# Reading a minibinder interface on a DUF3887 protein

Our target is a DUF3887 domain-containing protein from Bacteroidota, or possibly one domain of it: MKPVYALFLIVMTCAGVQAQQDILPVLLKMEQAMESGSYRKMLKLTDGAYREEQLENMLQGNLQQFIDELISGYSQPDQTGAYLSVKLSDINKVSLCSVTDKSPGKEVVFRMQLSDGRIVWTVMLFVEDPETRKWGAVGAYG

We start from this 66-residue minibinder: SKEDEKMIKFVKRQVKIKKVIYPIMLKDAAENGINGLSPEESYKEVLEQKENYYKNAEILLKIFRS

In silico complex, binder last:
């Protein structure tokens, strides 16, 4: 009796931990994609429907809109706090800072070191596709 | 990769659609003008939009296939 209940609880706990950890690979890939300056790699990490909208924007010549919608930047608190338009080519280093549950997905904070030495943070939203169970970026929190 | 193939397929599909739509837009621009422009200027503007769209599609396809 006890071994069956203990196994059931262990399986349920591990499944919950596994579900939370499943987003980490996508977040590390997004970190690497931003550091490499590859919007192709970033596109592959976006939600499918969102990605198609951004591909149409790119076909019409609006590449910066894609970057702005995924990467909003905030500077040091003693600045005005104004939103910064961060160009992908300006990013030197990216670090994953936090992952927080935020319905309907997760709110993810990245710390970015820019080529001019400034430190800015972006807050990205990731959602899980209910059919494929894949996590994908759908924008930045502004 | 599988995601690259999906992106290529989408771009090609959008180009197919635009090949039907741009001739209609060019005719309408030439006959009626758009955005307060003369018909001649409207036609030129839509033609440039079409050329840029196809150029952007070729750029994206090269990126996704590399």
């Amino acid at each position: 009796m006890k071994p069956v209940y203990a196994l059931f609880l262990i399986v349920m706990t591990c499944a919950g931990v596994q579900a939370q950890q499943d987003i980490l690979p996508v977040l590390l890939k997004m970190e690497q994609a931003m550091e490499s300056g590859s919007y192709r790699k970033m596109l592959k990490l976006t939600d499918g429907a969102y990605r198609e909208e951004q591909l149409e924007n790119m076909l019409q010549g609006n590449l910066q809109q894609f970057i702005d919608e995924l990467i909003s930047g905030y500077s040091q608190p003693d600045q005005t706090g104004a939103y910064l338009s961060v160009k992908l080519s300006d990013i030197n280093k990216v670090s994953l800072c936090s992952v927080t549950d935020k319905s309907p997905g997760k709110e993810v904070v990245f710390r970015m070191q820019l080529s001019d030495g400034r430190i800015v943070w972006t807050v990205m939203l990731f959602v899980e596709d209910p059919e494929t169970r894949k996590w994908g970026a759908v924008g930045a929190y502004g | 990769s599988k995601e690259d193939e999906k992106m290529i397929k989408f771009v090609k599909r959008q180009v197919k659609i635009k090949k039907v739509i741009y001739p209609i837009m060019l005719k309408d621009a030439a006959e009626n003008g758009i955005n307060g422009l003369s018909p001649e200027e409207s036609y030129k503007e839509v033609l440039e939009q079409k050329e840029n769209y196809y150029k952007n599609a070729e750029i994206l396809l090269k990126i996704f296939r590399s």

The site is mostly helical. The target offers hydrophobic side chains at L43, L55, M58, L59 and L63, along with the ring of Y39. Around them lie the basic R40, K44 and R51, the acidic E52 and E56, and the polar Q60, while K134 sits on a strand. The binder meets this surface with two helices.

Every structure and outcome here is computed, and nothing has been measured. We compare each variant with the parent sequence, meaning the best design up to that point.

## The aromatic residues and the charged edge

We begin on the binder's second helix with Y53→L, which is predicted to impair binding severely. The tyrosine packs against the target's E56, L59 and Q60 and hydrogen-bonds to E56. With leucine, the model cannot place the binder reliably. A shorter side chain with neither ring nor hydroxyl probably cannot cover this partly polar patch.

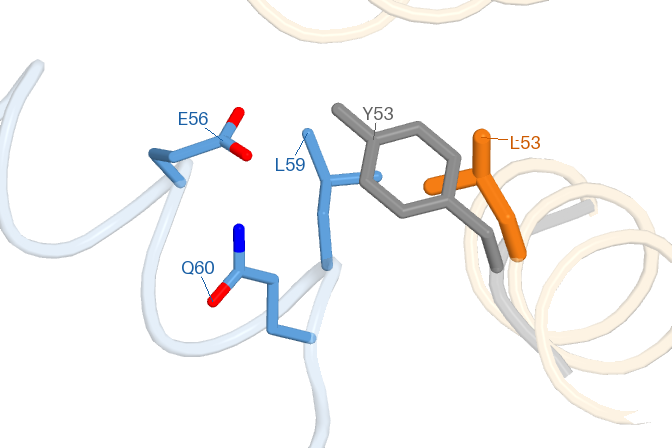
Y53→L, laid onto the parent's pose near target E56, L59 and Q60, with the old side chain gray, the new one orange and the target's residues blue. Only one of the repeated predictions is pictured each time, with dashes for its possible hydrogen bonds; a bond that most other predictions lack is treated as absent in the text.

Over on the first helix, E3→A ranks far lower. The binder's glutamate lies against target K44 and forms a salt bridge with R51. Alanine has neither the reach nor the charge for that, and the binding mode becomes uncertain. This basic edge seems to need an acidic partner.

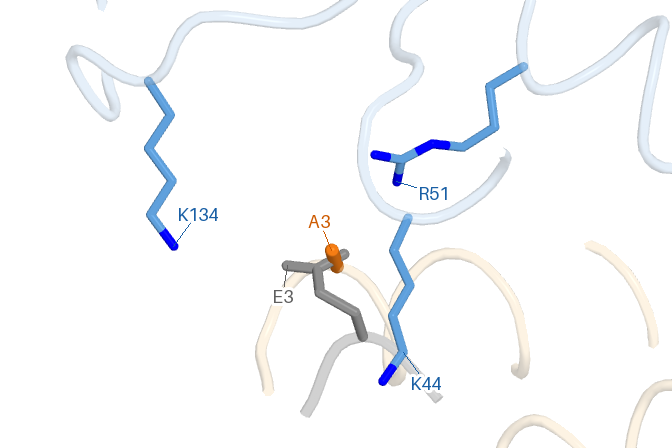
E3→A beside target K44, R51 and K134.

Now take F10→Y with F64→Y, a pair that comes out far behind in the prediction. Binder F10, on the first helix, rests on target E52 and L55, while F64, near the end of the second, rests on R40, L43 and L55. No dependable complex emerges. Hydroxyls may be costly to bury against leucines, though we cannot say which ring is responsible.

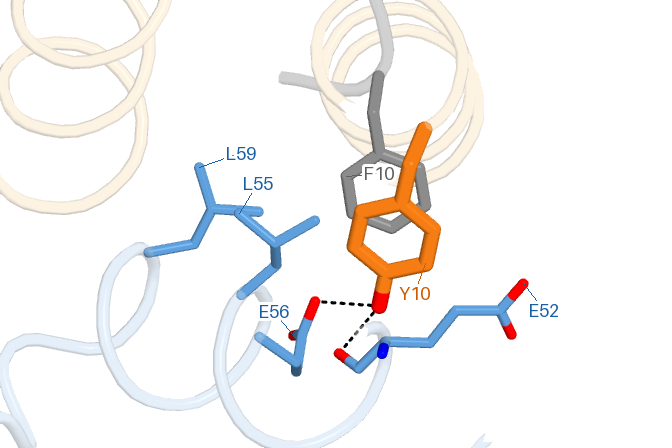
F10→Y, from the variant with F64→Y, near target E52, L55, E56 and L59.

Pairing F10→Y with F64→Q is also expected to hurt badly, and again the model settles on no clear pose. Glutamine puts a polar amide where the phenyl ring met target L43 and L55. It is tempting to blame the shared F10→Y, but both variants also make position 64 more polar.

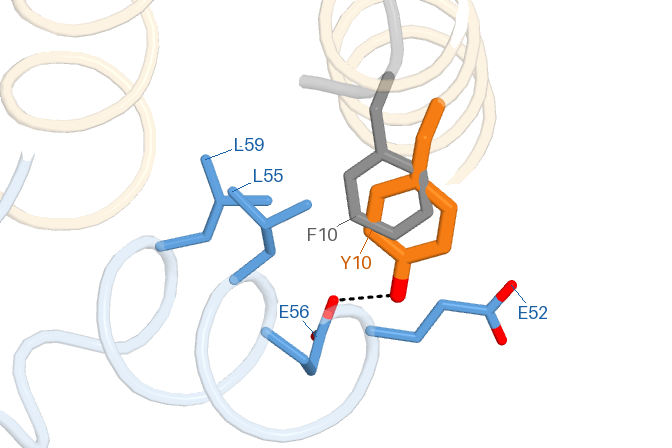
F10→Y, from the variant with F64→Q, near target E52, L55, E56 and L59.

## Around the target's leucines

The next variant combines Q14→M on the first helix with L37→D in a loop, and it is predicted to improve binding. Methionine packs on target L59, as glutamine did, but offers it a nonpolar surface. Position 37 makes no lasting contact with either side chain, so aspartate may simply suit the solvent. Binder N52 also gains a hydrogen bond to the backbone of target Q60. We cannot divide the credit, and both changes enter the parent sequence.

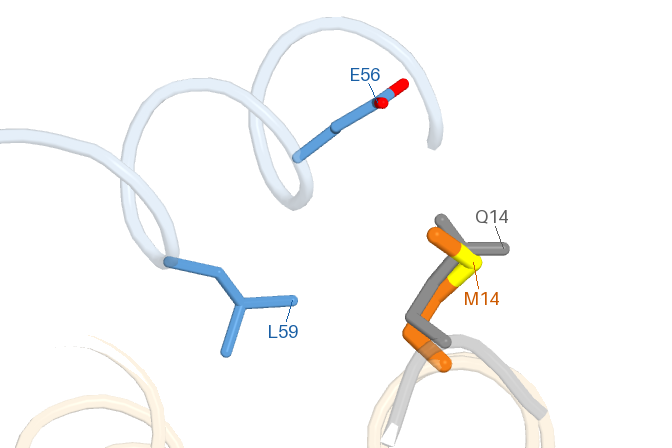
Q14→M next to target E56 and L59.

With E3→I and F64→Y together, the binder is much less likely to bind, by the model. In this parent, E3 lies on target K44 and forms salt bridges with R51 and K134, whereas isoleucine only packs on R51 and T132. Y64 keeps target L55 but loses L43. Binder I63 picks up target R40, but the salt bridge from D4 to R40 goes, as does the N52 hydrogen bond. Lost charge pairing would fit the alanine result, although the tyrosine may contribute too.

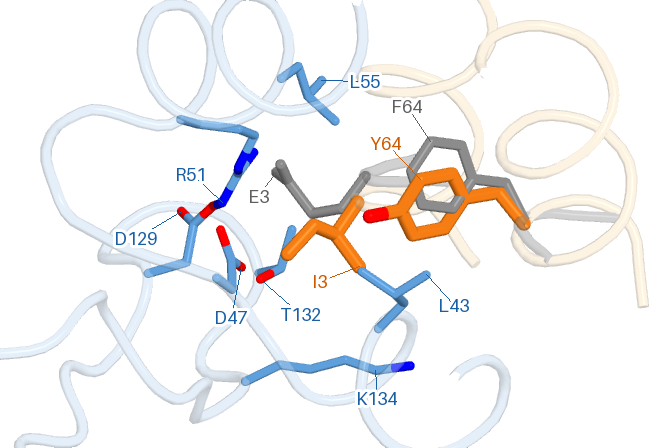
E3→I and F64→Y, with the old binder laid onto the new pose, near target L43, R51, L55, T132 and K134.

On its own, F64→L comes out ahead in the prediction. Phenylalanine packs on target L43 and L55, yet leucine only grazes them and R40. Look at its neighbors, though: binder L60 now reaches target L55, and binder I63 reaches target L63. Perhaps a compact hydrophobic side chain lets this helix seat better. The gain comes despite losing E3's bridge to target K134 and the hydrogen bonds from binder N52 and N56 to the backbone of target Q60 and M58. We carry L64 forward.

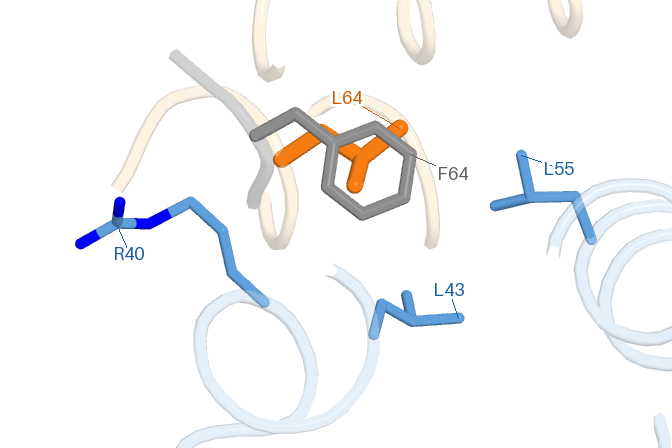
F64→L facing target R40, L43 and L55.

## The periphery and the central patch

Y22→F on the first helix, together with Q49→R on the second, ranks far lower. Neither position holds a steady contact with the target, before or after. The binder loses a hydrogen bond from its S66 backbone to target R40, but the contacts hardly explain so large a drop.

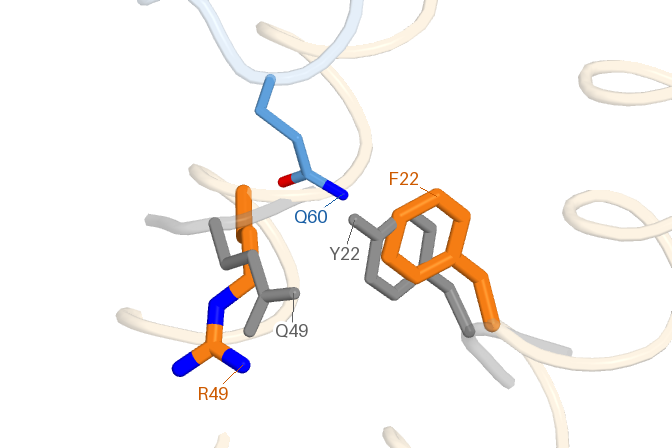
Q49→R and Y22→F, with target Q60.

The combination of M7→L and L60→E is predicted to weaken binding sharply. Binder M7 stretches across target L43, K44, R51 and L55, and binder L60 sits on L55, M58 and L59. After the changes, the model has no convincing placement. Glutamate would bring a charge into a hydrophobic patch, and leucine may lack methionine's reach. Either could be enough.

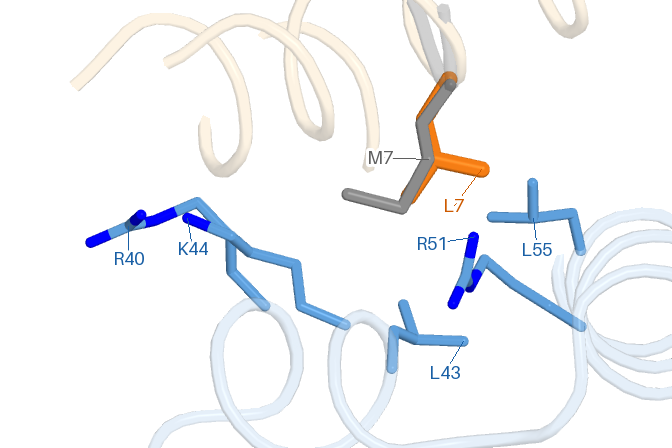
M7→L, laid onto the parent's pose among target R40, L43, K44, R51 and L55.

## The second helix

Returning to position 64, we find that L64→M is expected to hurt. Methionine packs on target L55, which leucine only brushes, but binder I63 trades its contact with target L63 for one with R40. As with phenylalanine, closer contact here goes with a lower rank, possibly because a longer side chain shifts the end of the helix.

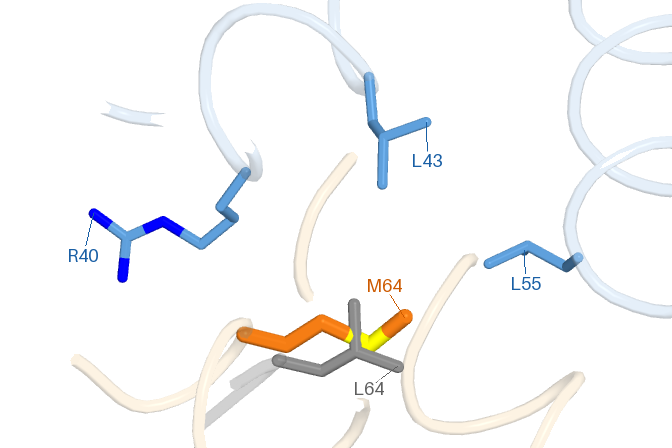
L64→M facing target R40, L43 and L55.

Next door, I63→V comes out behind in the prediction. Isoleucine touches target Y39 and L63, and valine, one carbon smaller, keeps only Y39. Binder E3 regains target K134 and Y53 packs on target E56, but these apparently do not make up for the shorter reach.

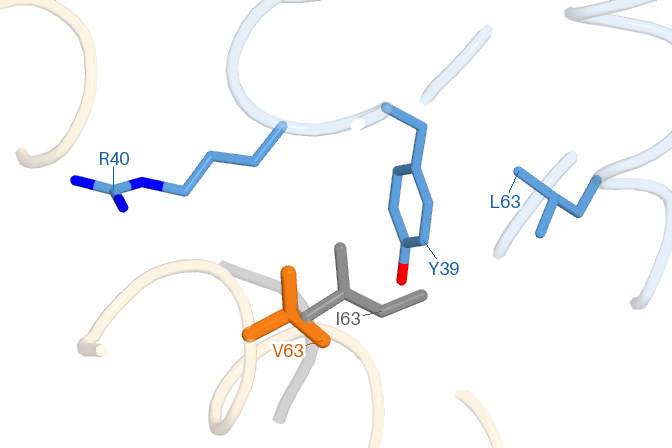
I63→V near target Y39, R40 and L63.

Y53→F makes the design far less likely to bind, by the model. In this parent the tyrosine packs on target L59 and Q60, and removing just its hydroxyl leaves no trustworthy pose. Together with the leucine variant, this points to a need for tyrosine itself. The reason is unclear, since the starting hydrogen bond to target E56 is no longer a steady contact.

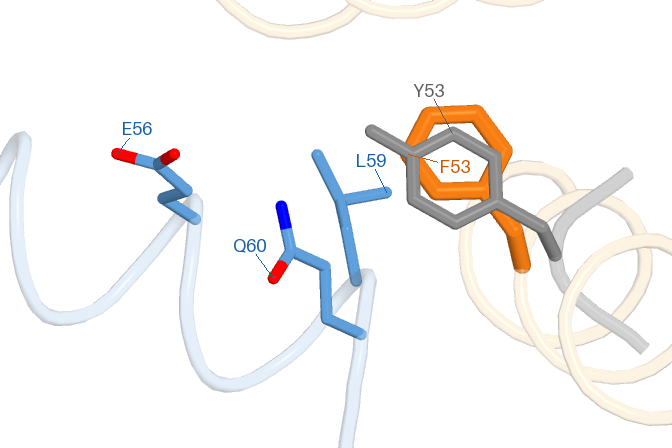
Y53→F near target E56, L59 and Q60.

## Facing target L59

V11→A, on the binder's first helix, is expected to hurt a great deal. Valine makes only glancing contact with target L55 and L59, yet with alanine the model loses confidence in the complex. Valine may fill space at the interface or support the binder's own packing, which its light contacts would not reveal.

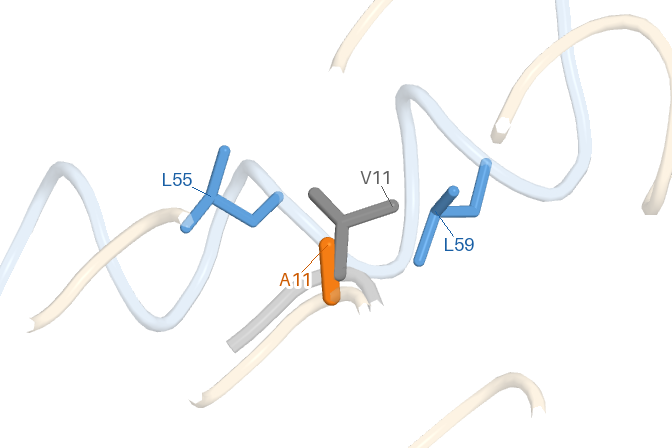
V11→A near target L55 and L59.

M14→L with N56→E ranks far below the parent sequence. Both original binder residues pack on target L59, and N56 also hydrogen-bonds to its backbone. The variant yields no reliable pose. Glutamate cannot donate a hydrogen bond as asparagine's amide can, which is a plausible cause, but branching at position 14 may matter as well.

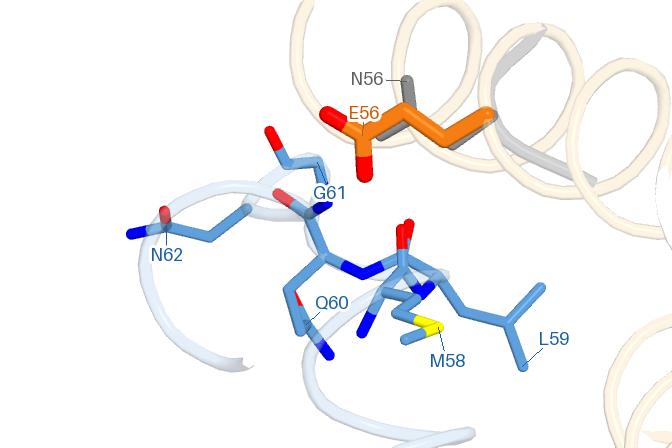
N56→E, laid onto the parent's pose near target M58, L59, Q60 and G61.

## The binder's ends and its scaffold

At the binder's N-terminus, S1→P is predicted to impair binding. Serine skims target K44, while proline has no persistent contact. Far away, binder I63 also loses target L63. A slight shift of the whole binder is conceivable, but the local contacts explain little.

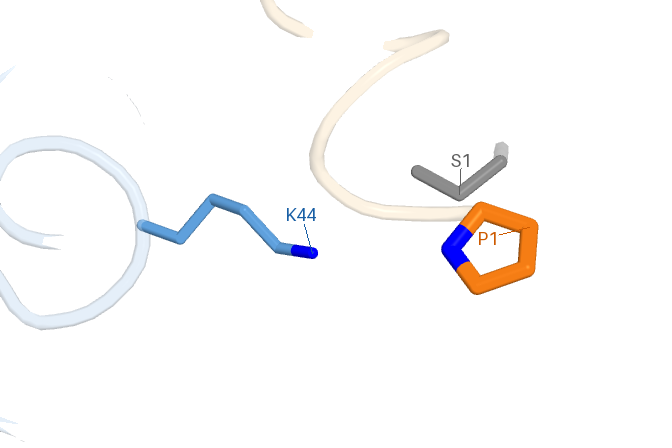
S1→P near target K44.

Near the other end, I63→Y also ranks lower. Tyrosine packs on target Y39 and R40 and hydrogen-bonds to R40's backbone. The binder backbone at 63 and 64 bonds to R40 too, E3 regains target K134, and Y53 meets target E56. For all those additions, contact with target L63 is lost, just as with valine. That hydrophobic contact may be worth more than polar ones at the rim.

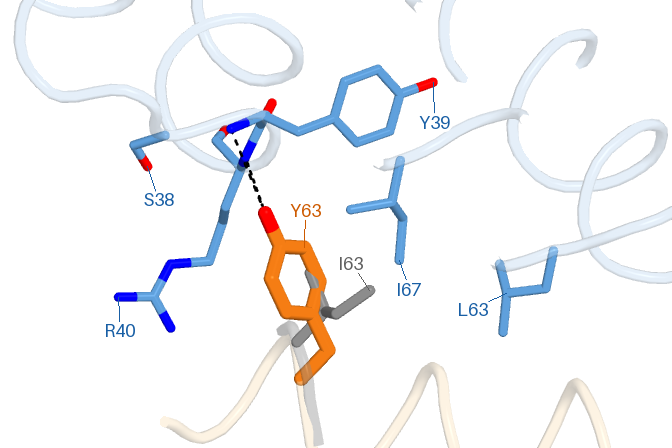
I63→Y near target Y39, R40 and L63.

P23→G, in the first helix, is expected to help. Neither residue engages the target, but binder V11 now packs properly on target L59, and M14 reaches target E56. Proline lacks the backbone NH that a helix uses for hydrogen bonding, so removing it may let the helix relax toward the target. We keep this change.

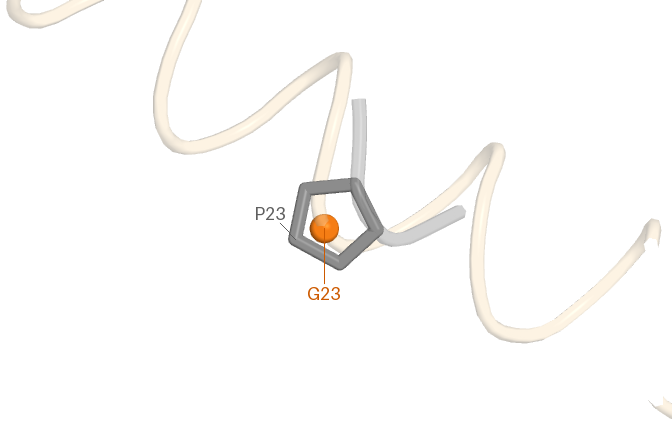
P23→G, with no target residue close enough to be drawn.

## What this target wants

That last variant is the best overall, carrying Q14→M, P23→G, L37→D and F64→L. It ranks far above the start, and its interface is predicted with confidence: SKEDEKMIKFVKRMVKIKKVIYGIMLKDAAENGINGDSPEESYKEVLEQKENYYKNAEILLKILRS

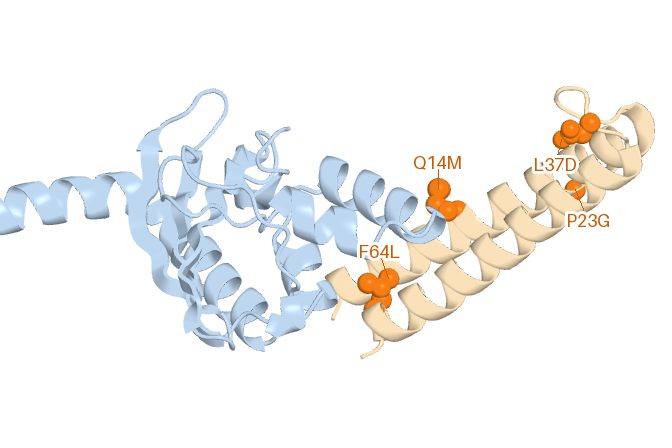
The final complex, with the target pale blue, the binder pale orange and the side chains that differ from the start as orange spheres.

The predictions favor a hydrophobic center over target L43, L55, M58 and L59, supplied by binder M7, F10, V11, M14 and L60. At the end of the second helix they prefer a compact leucine at 64 and an isoleucine at 63 that reaches target L63.

Around that center, they favor acidic residues at binder positions 3 and 4, facing target R40, K44 and R51. They also favor tyrosine at 53, against target L59 and Q60, and an asparagine at 56 that bonds to the L59 backbone. The case for M7, F10, M14, L60 and N56 rests on contacts and paired changes, and D4 is never varied, so those preferences are less certain.

The model argues against removing the charge at 3, shrinking 11, replacing tyrosine at 53 with leucine or phenylalanine, and probably against putting polar groups on the leucine patch. Extra contacts alone do not ensure a higher rank, and residues away from the interface deserve attention too, as glycine's predicted advantage over proline at 23 shows.